# A minibinder against a DUF3788 family protein

The target is a DUF3788 family protein from Bacillota, or possibly one domain of it, and the binder is a helical miniprotein of 74 residues.

Target sequence: MFERMLEGGHRPTPEEIQNTLGREACAHLARLETRLADLYDLRKELRFPFGKDYGWGIKYSHKAVHLAYAFLEQGAFTVMLQIGDGRVPVLKECLSSLSDKAQSLWENRYPCGEEGGWIRYRILKPDEIEEVLRLIAIKKAPPKKR

Starting design: SFLSELARLSGNPAAKPIIFYYFLARMYYQDMQEDRERAPAEDGEDEEEEEEMMRVMEYLQSLRAQLLALLRAQ

Backbone model:
Amino acid sequence: MFERMLEGGHRPTPEEIQNTLGREACAHLARLETRLADLYDLRKELRFPFGKDYGWGIKYSHKAVHLAYAFLEQGAFTVMLQIGDGRVPVLKECLSSLSDKAQSLWENRYPCGEEGGWIRYRILKPDEIEEVLRLIAIKKAPPKKR
Amino acid sequence: SFLSELARLSGNPAAKPIIFYYFLARMYYQDMQEDRERAPAEDGEDEEEEEEMMRVMEYLQSLRAQLLALLRAQ
């Protein structure tokens, strides 16, 4: 359960990804990607960014600005995003309105900067997709729409 | 080289998390550099992203200093 795709020498095919994620997680990932593409000038790339510690994931960017990784797991995926020191005050303004899960993930973040760090949010339910989108928007505000 | 010296800390429990955070930040910095080289950012995005890249680089230098101090203490 939640086993990662750790063979860096074997780039997973779309079928292998779908089989690993399963039907429900594939639907969650498709929903996340649809929402990201609506909000951002989205680019996605299949990557092995941190080696065997994390496995294969999808890197999401807005043009040249990193948004998040989604690490591929058996039955789920984990969205991993870095909140930089410059965006920490924005996160703190709304932290109490986030779920207990999100608050705990922030409290237990891997540090990156004086206050900033990495949130590692495994998506298991549809409402978590909307929450992780809020976190991504804290990192990088979507460009204005009409 | 600094990277080759990190192998000398592999058995040091105080160094283990710092090495992990160092490589995590280093890989992230490389991703940001690659993205900017491949598709230069447009208006305003250059400034914000450059500031973020500078903060990550400063953090890397801080971790590097901590790791060097641990090497000297061994």

Binder helix 2 lies across the target's strands. Toward one end, its F20, Y21, L24, M27 and Y28 cover a largely aromatic target patch that includes F50, Y54, M80, Y110 and W118. Further along, binder D31, E34 and D35 pair with target R47 and K59. The following loop reaches target H62 and K63, and helix 3 runs back past target V65, Q82 and the P111–G113 loop.

All structures and binding effects here are model predictions, and none is an experimental finding. Each mutant is built on, and compared with, the baseline, meaning the best design so far.

## The end of helix 2 and the loop

The first mutant is R38→Y + E42→K + E45→K + E52→A. Binder R38 and E42 form salt bridges with target E45 and K63, while binder E45 and E52 hydrogen-bond to target H62 and Q82. It ranks far lower, and the model cannot place it confidently. Two acids become lysines beside a basic stretch of the target, so repulsion is a plausible cause, though all four substitutions remove a polar contact.

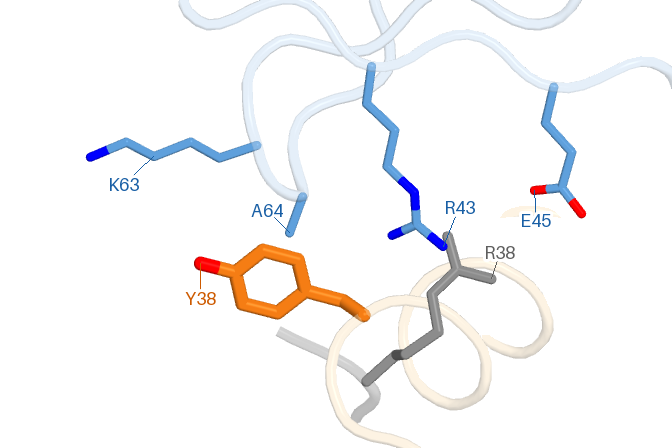
R38→Y near target R43, E45, K63 and A64, with the old side chain gray, the new one orange and target residues blue. Dashes in these pictures mark polar contacts in a single prediction; only those that persist from model to model count as bonds in the text.

D35→A + E45→D changes the binder's salt bridge partner for target K59, which also rests on target A64, and shortens the acid bonded to target H62. The mutant ranks worse. A35 only grazes target A64, D45 holds no lasting contact, and binder L24 leaves target Y54. The two lost polar contacts may share the blame.

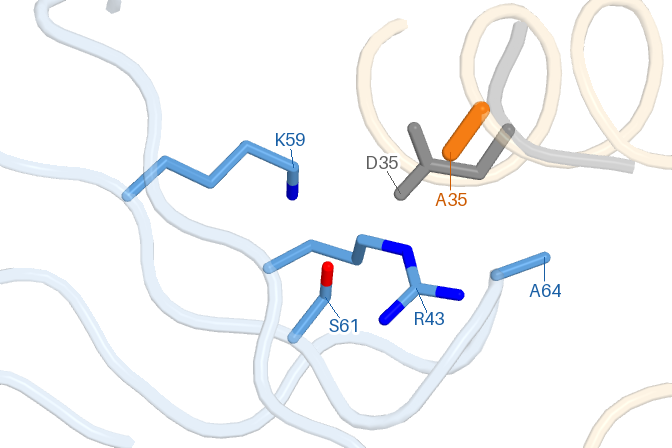
D35→A beside target R43, K59, S61 and A64.

M32→Q + D35→A removes the same salt bridge and replaces a methionine that has no stable target contact. This pair is predicted to bind better and becomes the baseline. Q32 hydrogen-bonds to target K59 and the backbone of A64, perhaps making up for the missing aspartate. Binder Y28 gains packing on target F50 and Y69 but loses its hydrogen bonds to Q82 and K139. Evidently the D35 salt bridge is dispensable in this setting.

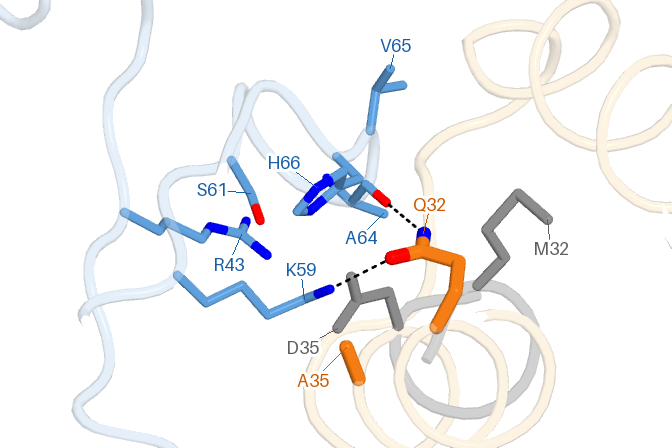
M32→Q + D35→A among target K59, A64, V65 and H66.

## Around the aromatic patch

In A7→P + M27→S + G44→D + E52→N, binder A7 and G44 start without stable contacts, M27 lies on target F50, and E52 hydrogen-bonds to target Q82. The mutant ranks higher, and all four substitutions are carried forward. S27 still meets target F50, N52 keeps the bond to Q82, D44 brushes K63, and P7 stays off the interface. Binder Y28 regains its bond to target K139, and binder D43 pairs with target R43. These added polar contacts may help, but no single substitution can take the credit.

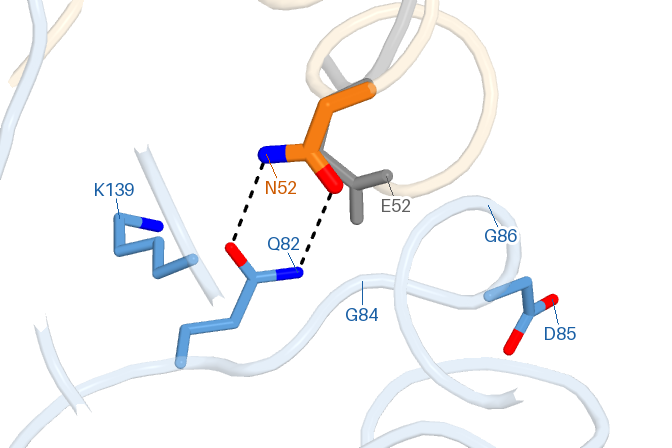
E52→N with target Q82, G84, D85 and K139.

Next comes L24→F + D31→M + D43→E + E49→D. Binder L24 sits among target F50, Y54, M80, Y110 and W118, and D31 bridges target R47 and K59 while hydrogen-bonding to Y69. Binder D43 pairs with target R43, and E49 rests on target V65. The result ranks lower. F24, E43 and D49 keep their predecessors' partners, but M31 offers only packing, and binder Y28 loses target F50 and Y69. The likeliest cost is leaving two positive target side chains without the acid between them.

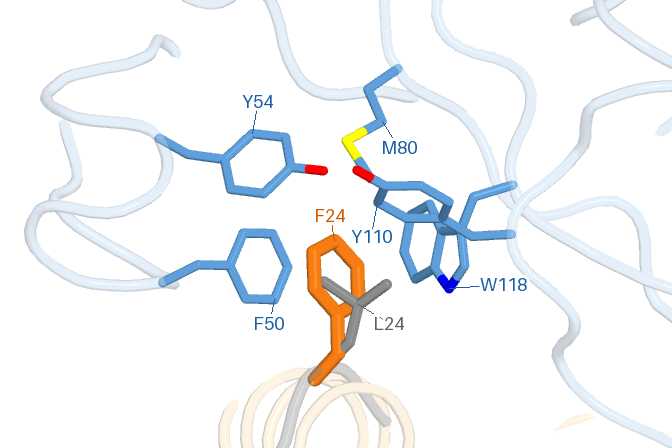
L24→F among target F50, Y54, M80, Y110 and W118.

Y21→M + Y28→R + D31→N + E49→R again changes the binder acids at target R47, K59 and V65, along with two tyrosines. Y21 lies on target Y110 and P111, while Y28 contacts target F50, H66, Y69, Q82, W118 and K139. By the model, this mutant is far less likely to bind, and no reliable pose emerges. Losing two rings and two acids while adding two arginines probably suits neither the aromatic patch nor its basic border.

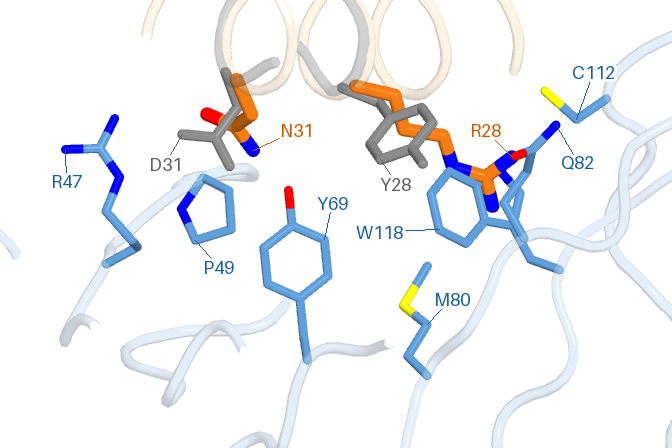
Y28→R + D31→N overlaid on the baseline pose, near target R47, Y69, Q82 and W118.

Y28→W + V56→G enlarges that well-connected binder tyrosine and removes a valine that lightly touches target Q82 and C112. It ranks much worse, with no dependable placement on the target. Tryptophan is bulkier and lacks the hydroxyl suited to target H66 and K139, while glycine may destabilize helix 3. Either could be responsible.

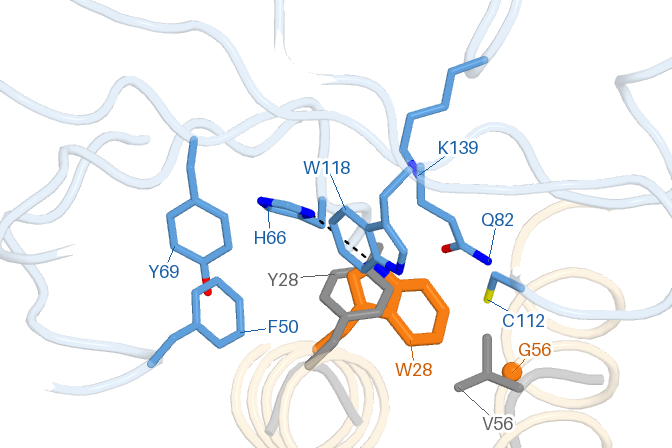
Y28→W + V56→G near target F50, H66, Q82, C112 and W118.

## Helix 3 and its neighbors

R38→A + D46→E + E49→K + R55→Q involves three salt bridges: binder R38 to target E45, binder D46 to target K140, and binder R55 to target D85. Binder D46 and E49 also lie against target V65. The mutant ranks far lower and has no trustworthy pose. Two bridging arginines disappear and a lysine arrives near a lysine-rich part of the target, which suggests a poorer charge match.

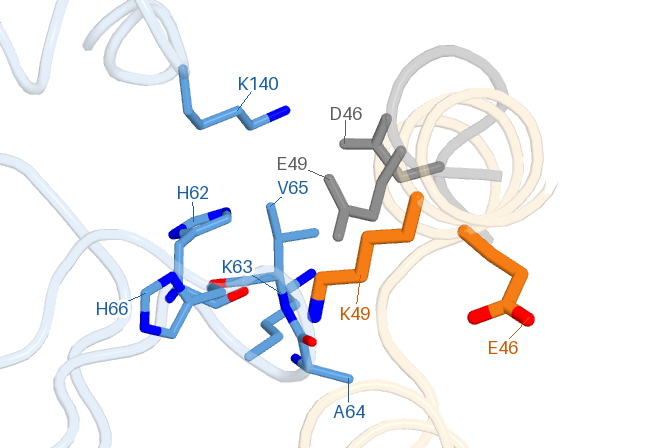
D46→E + E49→K overlaid on the baseline pose, near target K63, V65 and K140.

L24→I + Y59→F alters the binder leucine in the aromatic patch and the tyrosine lying along target P111, C112 and G113. Predicted binding is much worse, and the binder shifts. I24 keeps only target F50, M80 and W118, and F59 moves onto Y110, C112 and W118. Binder F20 and Y21 also change partners. Without its hydroxyl, the ring at 59 may favor a more hydrophobic spot, although the branched isoleucine could contribute too.

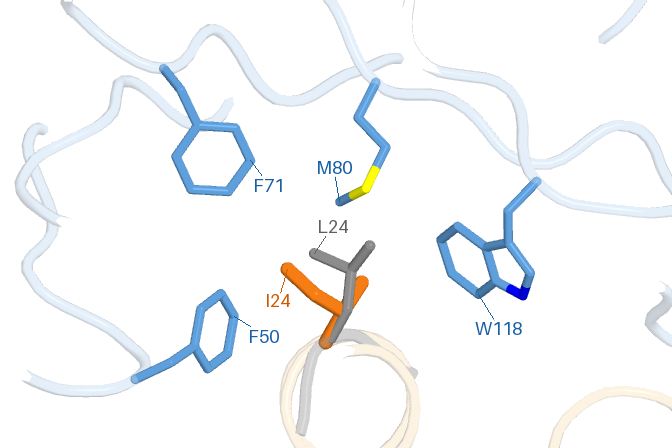
L24→I with the old binder overlaid on the new pose, beside target F50, F71, M80 and W118.

## The outer edges

F20→M + L60→T replaces a binder ring resting on target Y54 and Y110, plus a leucine with no lasting target contact. The ranking is about the same, so the baseline stays. M20 keeps only target Y110, T60 stays clear, and binder V56 settles against target C112. A flexible hydrophobic side chain seems adequate at position 20.

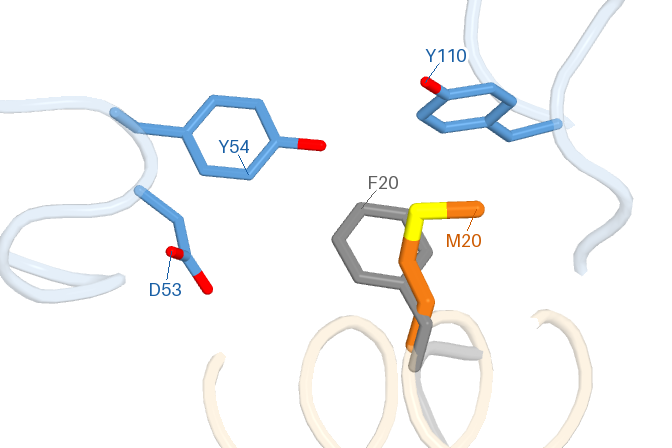
F20→M beside target D53, Y54 and Y110.

A14→E + K16→R changes two residues early in binder helix 2, neither in steady contact with the target. The mutant ranks level with the baseline. The new side chains find no partners either, which fits the outcome, although binder L24 loses touch with target Y54.

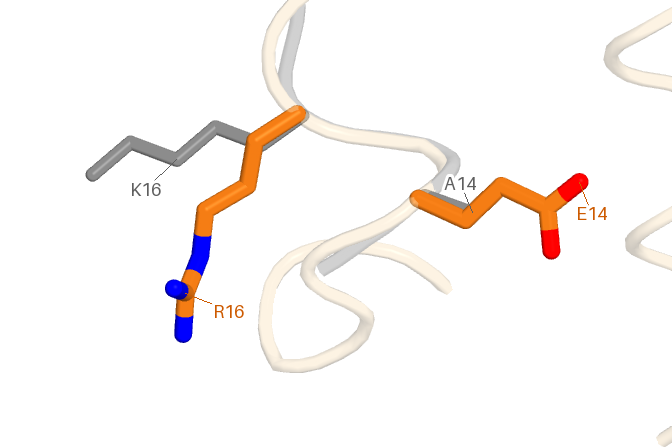
A14→E + K16→R, with no target residue close enough to draw.

In F20→M + S27→N + Q32→M + P40→A, binder F20 starts on target Y54 and Y110, S27 on F50, Q32 bonded to K59 and A64, and P40 just reaching R43. Predicted binding is essentially unchanged. M20 retains target Y110, and N27 stays on F50 while adding a hydrogen bond to the backbone of P49. M32 and A40 have no stable contacts. The new bond may offset the losses, and Q32's bonds appear not to be essential here.

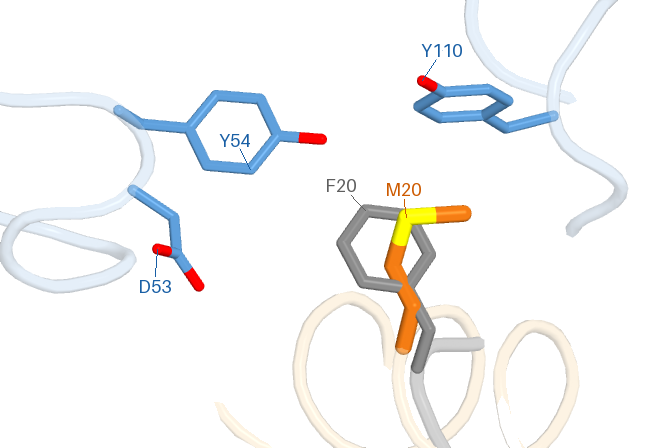
F20→M with target D53, Y54 and Y110.

## Across helices 2 and 3

A39→F + Y59→L changes a binder alanine that skims target A64 and the tyrosine on the target's P111–G113 loop. This mutant ranks far worse, and the pose moves. F39 leans on target R43, while L59 takes up target Y110, C112 and W118, just as F59 did. Binder F20 and L24 both lose target Y110. The repeated shift suggests that a purely hydrophobic residue at 59 pulls the binder out of register.

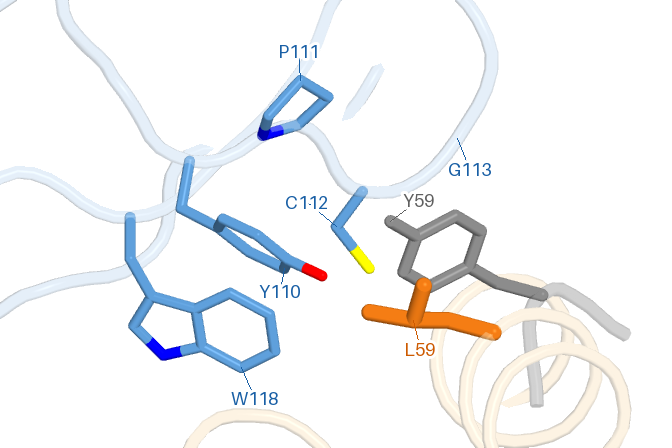
Y59→L near target Y110, P111, C112 and W118.

D31→L + E34→I + A35→Q + E49→I replaces three binder acids and an alanine. D31 pairs with target R47 and K59, E34 also pairs with R47, A35 grazes K59, and E49 lies on V65. The model rates it much less likely to bind and finds no convincing pose. Aliphatic side chains cannot balance the target's positive charges, which probably accounts for much of the drop.

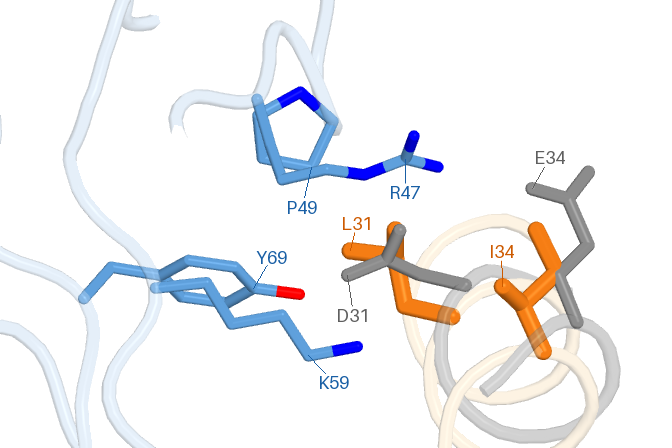
D31→L + E34→I overlaid on the baseline pose, near target R47, P49, K59 and Y69.

Y21→R + L24→I + E34→V + R38→F spans binder helix 2. Y21 covers target Y110 and P111, L24 fills the aromatic patch, and E34 and R38 form salt bridges with target R47 and E45. It ranks lower. R21 keeps target Y110 but not P111, I24 loses M80, and V34 and F38 make no lasting contact. Binder D43 also parts from target R43. The missing salt bridges are a likely cause, possibly along with thinner packing.

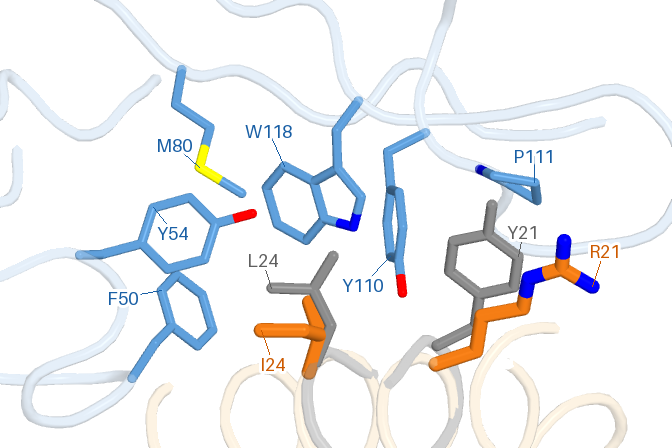
Y21→R + L24→I against target F50, Y54, Y110, P111 and W118.

For F20→L + D44→N + N52→Q + Y59→K, the original binder residues meet target Y54 and Y110, the edge of K63, Q82, and the P111–G113 loop, respectively. The mutant is predicted to bind worse. L20 only brushes target D53, and N44 brushes A64. Q52 hydrogen-bonds to target Q82 and K139, while binder Y28 loses its bond to K139. The lysine at binder position 59 bonds to the target P111 backbone and touches C112. The new hydrogen bonds apparently do not repay the packing of two lost rings.

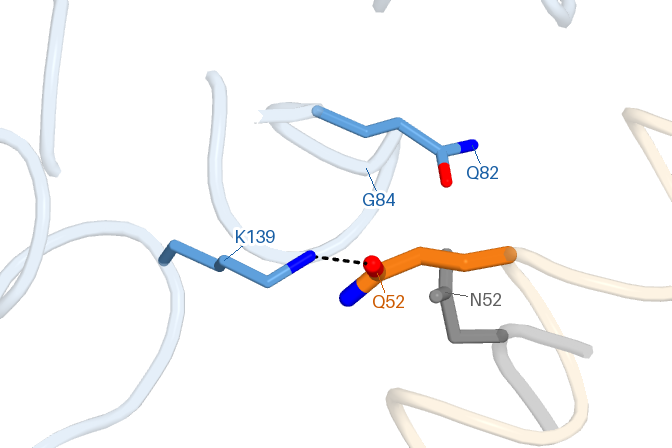
N52→Q beside target Q82, G84 and K139.

R36→L + L68→E changes two binder residues without steady target partners. It ranks about even with the baseline. L36 just reaches target A64, and E68 contacts nothing on the target. The binder loop trades a salt bridge with target R43 for others with K63, suggesting that it has several comparable arrangements.

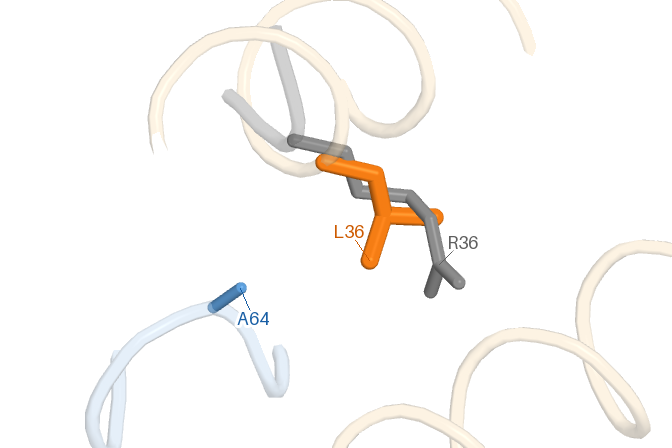
R36→L next to target A64.

L24→I + L68→E combines the substitution in the aromatic patch with the one at non-contacting binder position 68. The ranking hardly moves. I24 keeps target F50, Y54 and W118 but gives up M80 and Y110, and binder Y28 loses target F50 and Y69. Isoleucine thus seems tolerable, which points to the accompanying substitutions as the main trouble in the earlier L24→I mutants.

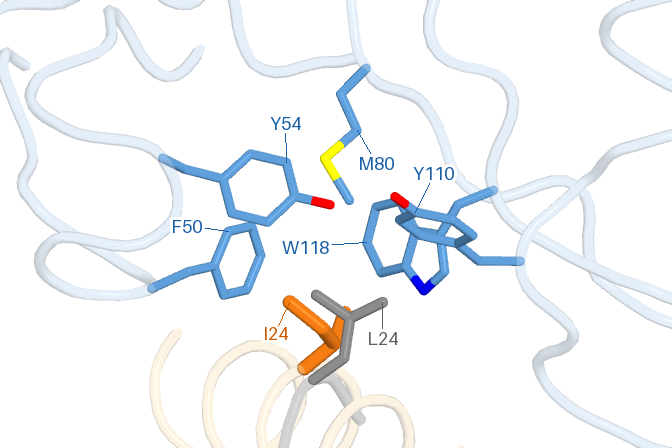
L24→I among target F50, Y54, M80, Y110 and W118.

## What the target favors

The best design overall carries A7→P + M27→S + M32→Q + D35→A + G44→D + E52→N. It ranks higher than the start, and its predicted interface is confident.

Final design: SFLSELPRLSGNPAAKPIIFYYFLARSYYQDQQEARERAPAEDDEDEEEEENMMRVMEYLQSLRAQLLALLRAQ

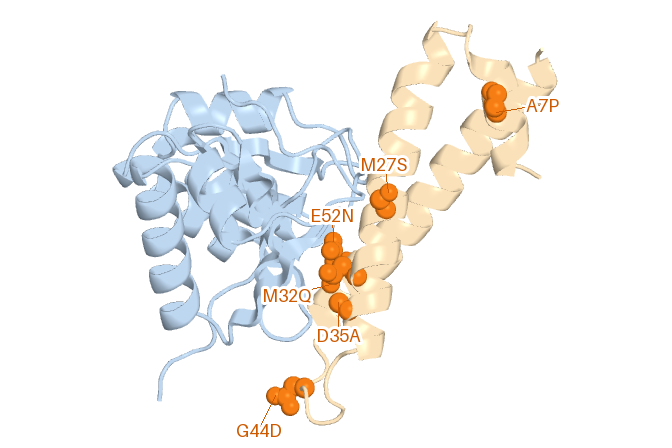
The whole final complex, with the target pale blue, the binder pale orange, and side chains that differ from the start as orange spheres.

The predictions favor a hydrophobic helix face on the target's aromatic patch, with leucine or isoleucine at binder position 24, phenylalanine or methionine at 20, and tyrosines at 21, 28 and 59. Binder Y28 combines ring packing with hydrogen bonds to target H66 and K139, while binder Y59 seems to hold the register along target P111–G113. Small polar residues suffice at binder positions 27 and 52, and positions 14, 16, 60 and 68 appear permissive.

Beside the patch, the model prefers complementary charges: binder D31 and E34 at target R47 and K59, an acidic binder loop near target R43, K63 and K140, and binder R38 and R55 opposite target E45 and D85. Because every mutant combines substitutions, these assignments remain inferences. The predictions argue against making those acids hydrophobic or positive, putting arginine or tryptophan at binder position 28, and placing a purely hydrophobic side chain at binder position 59.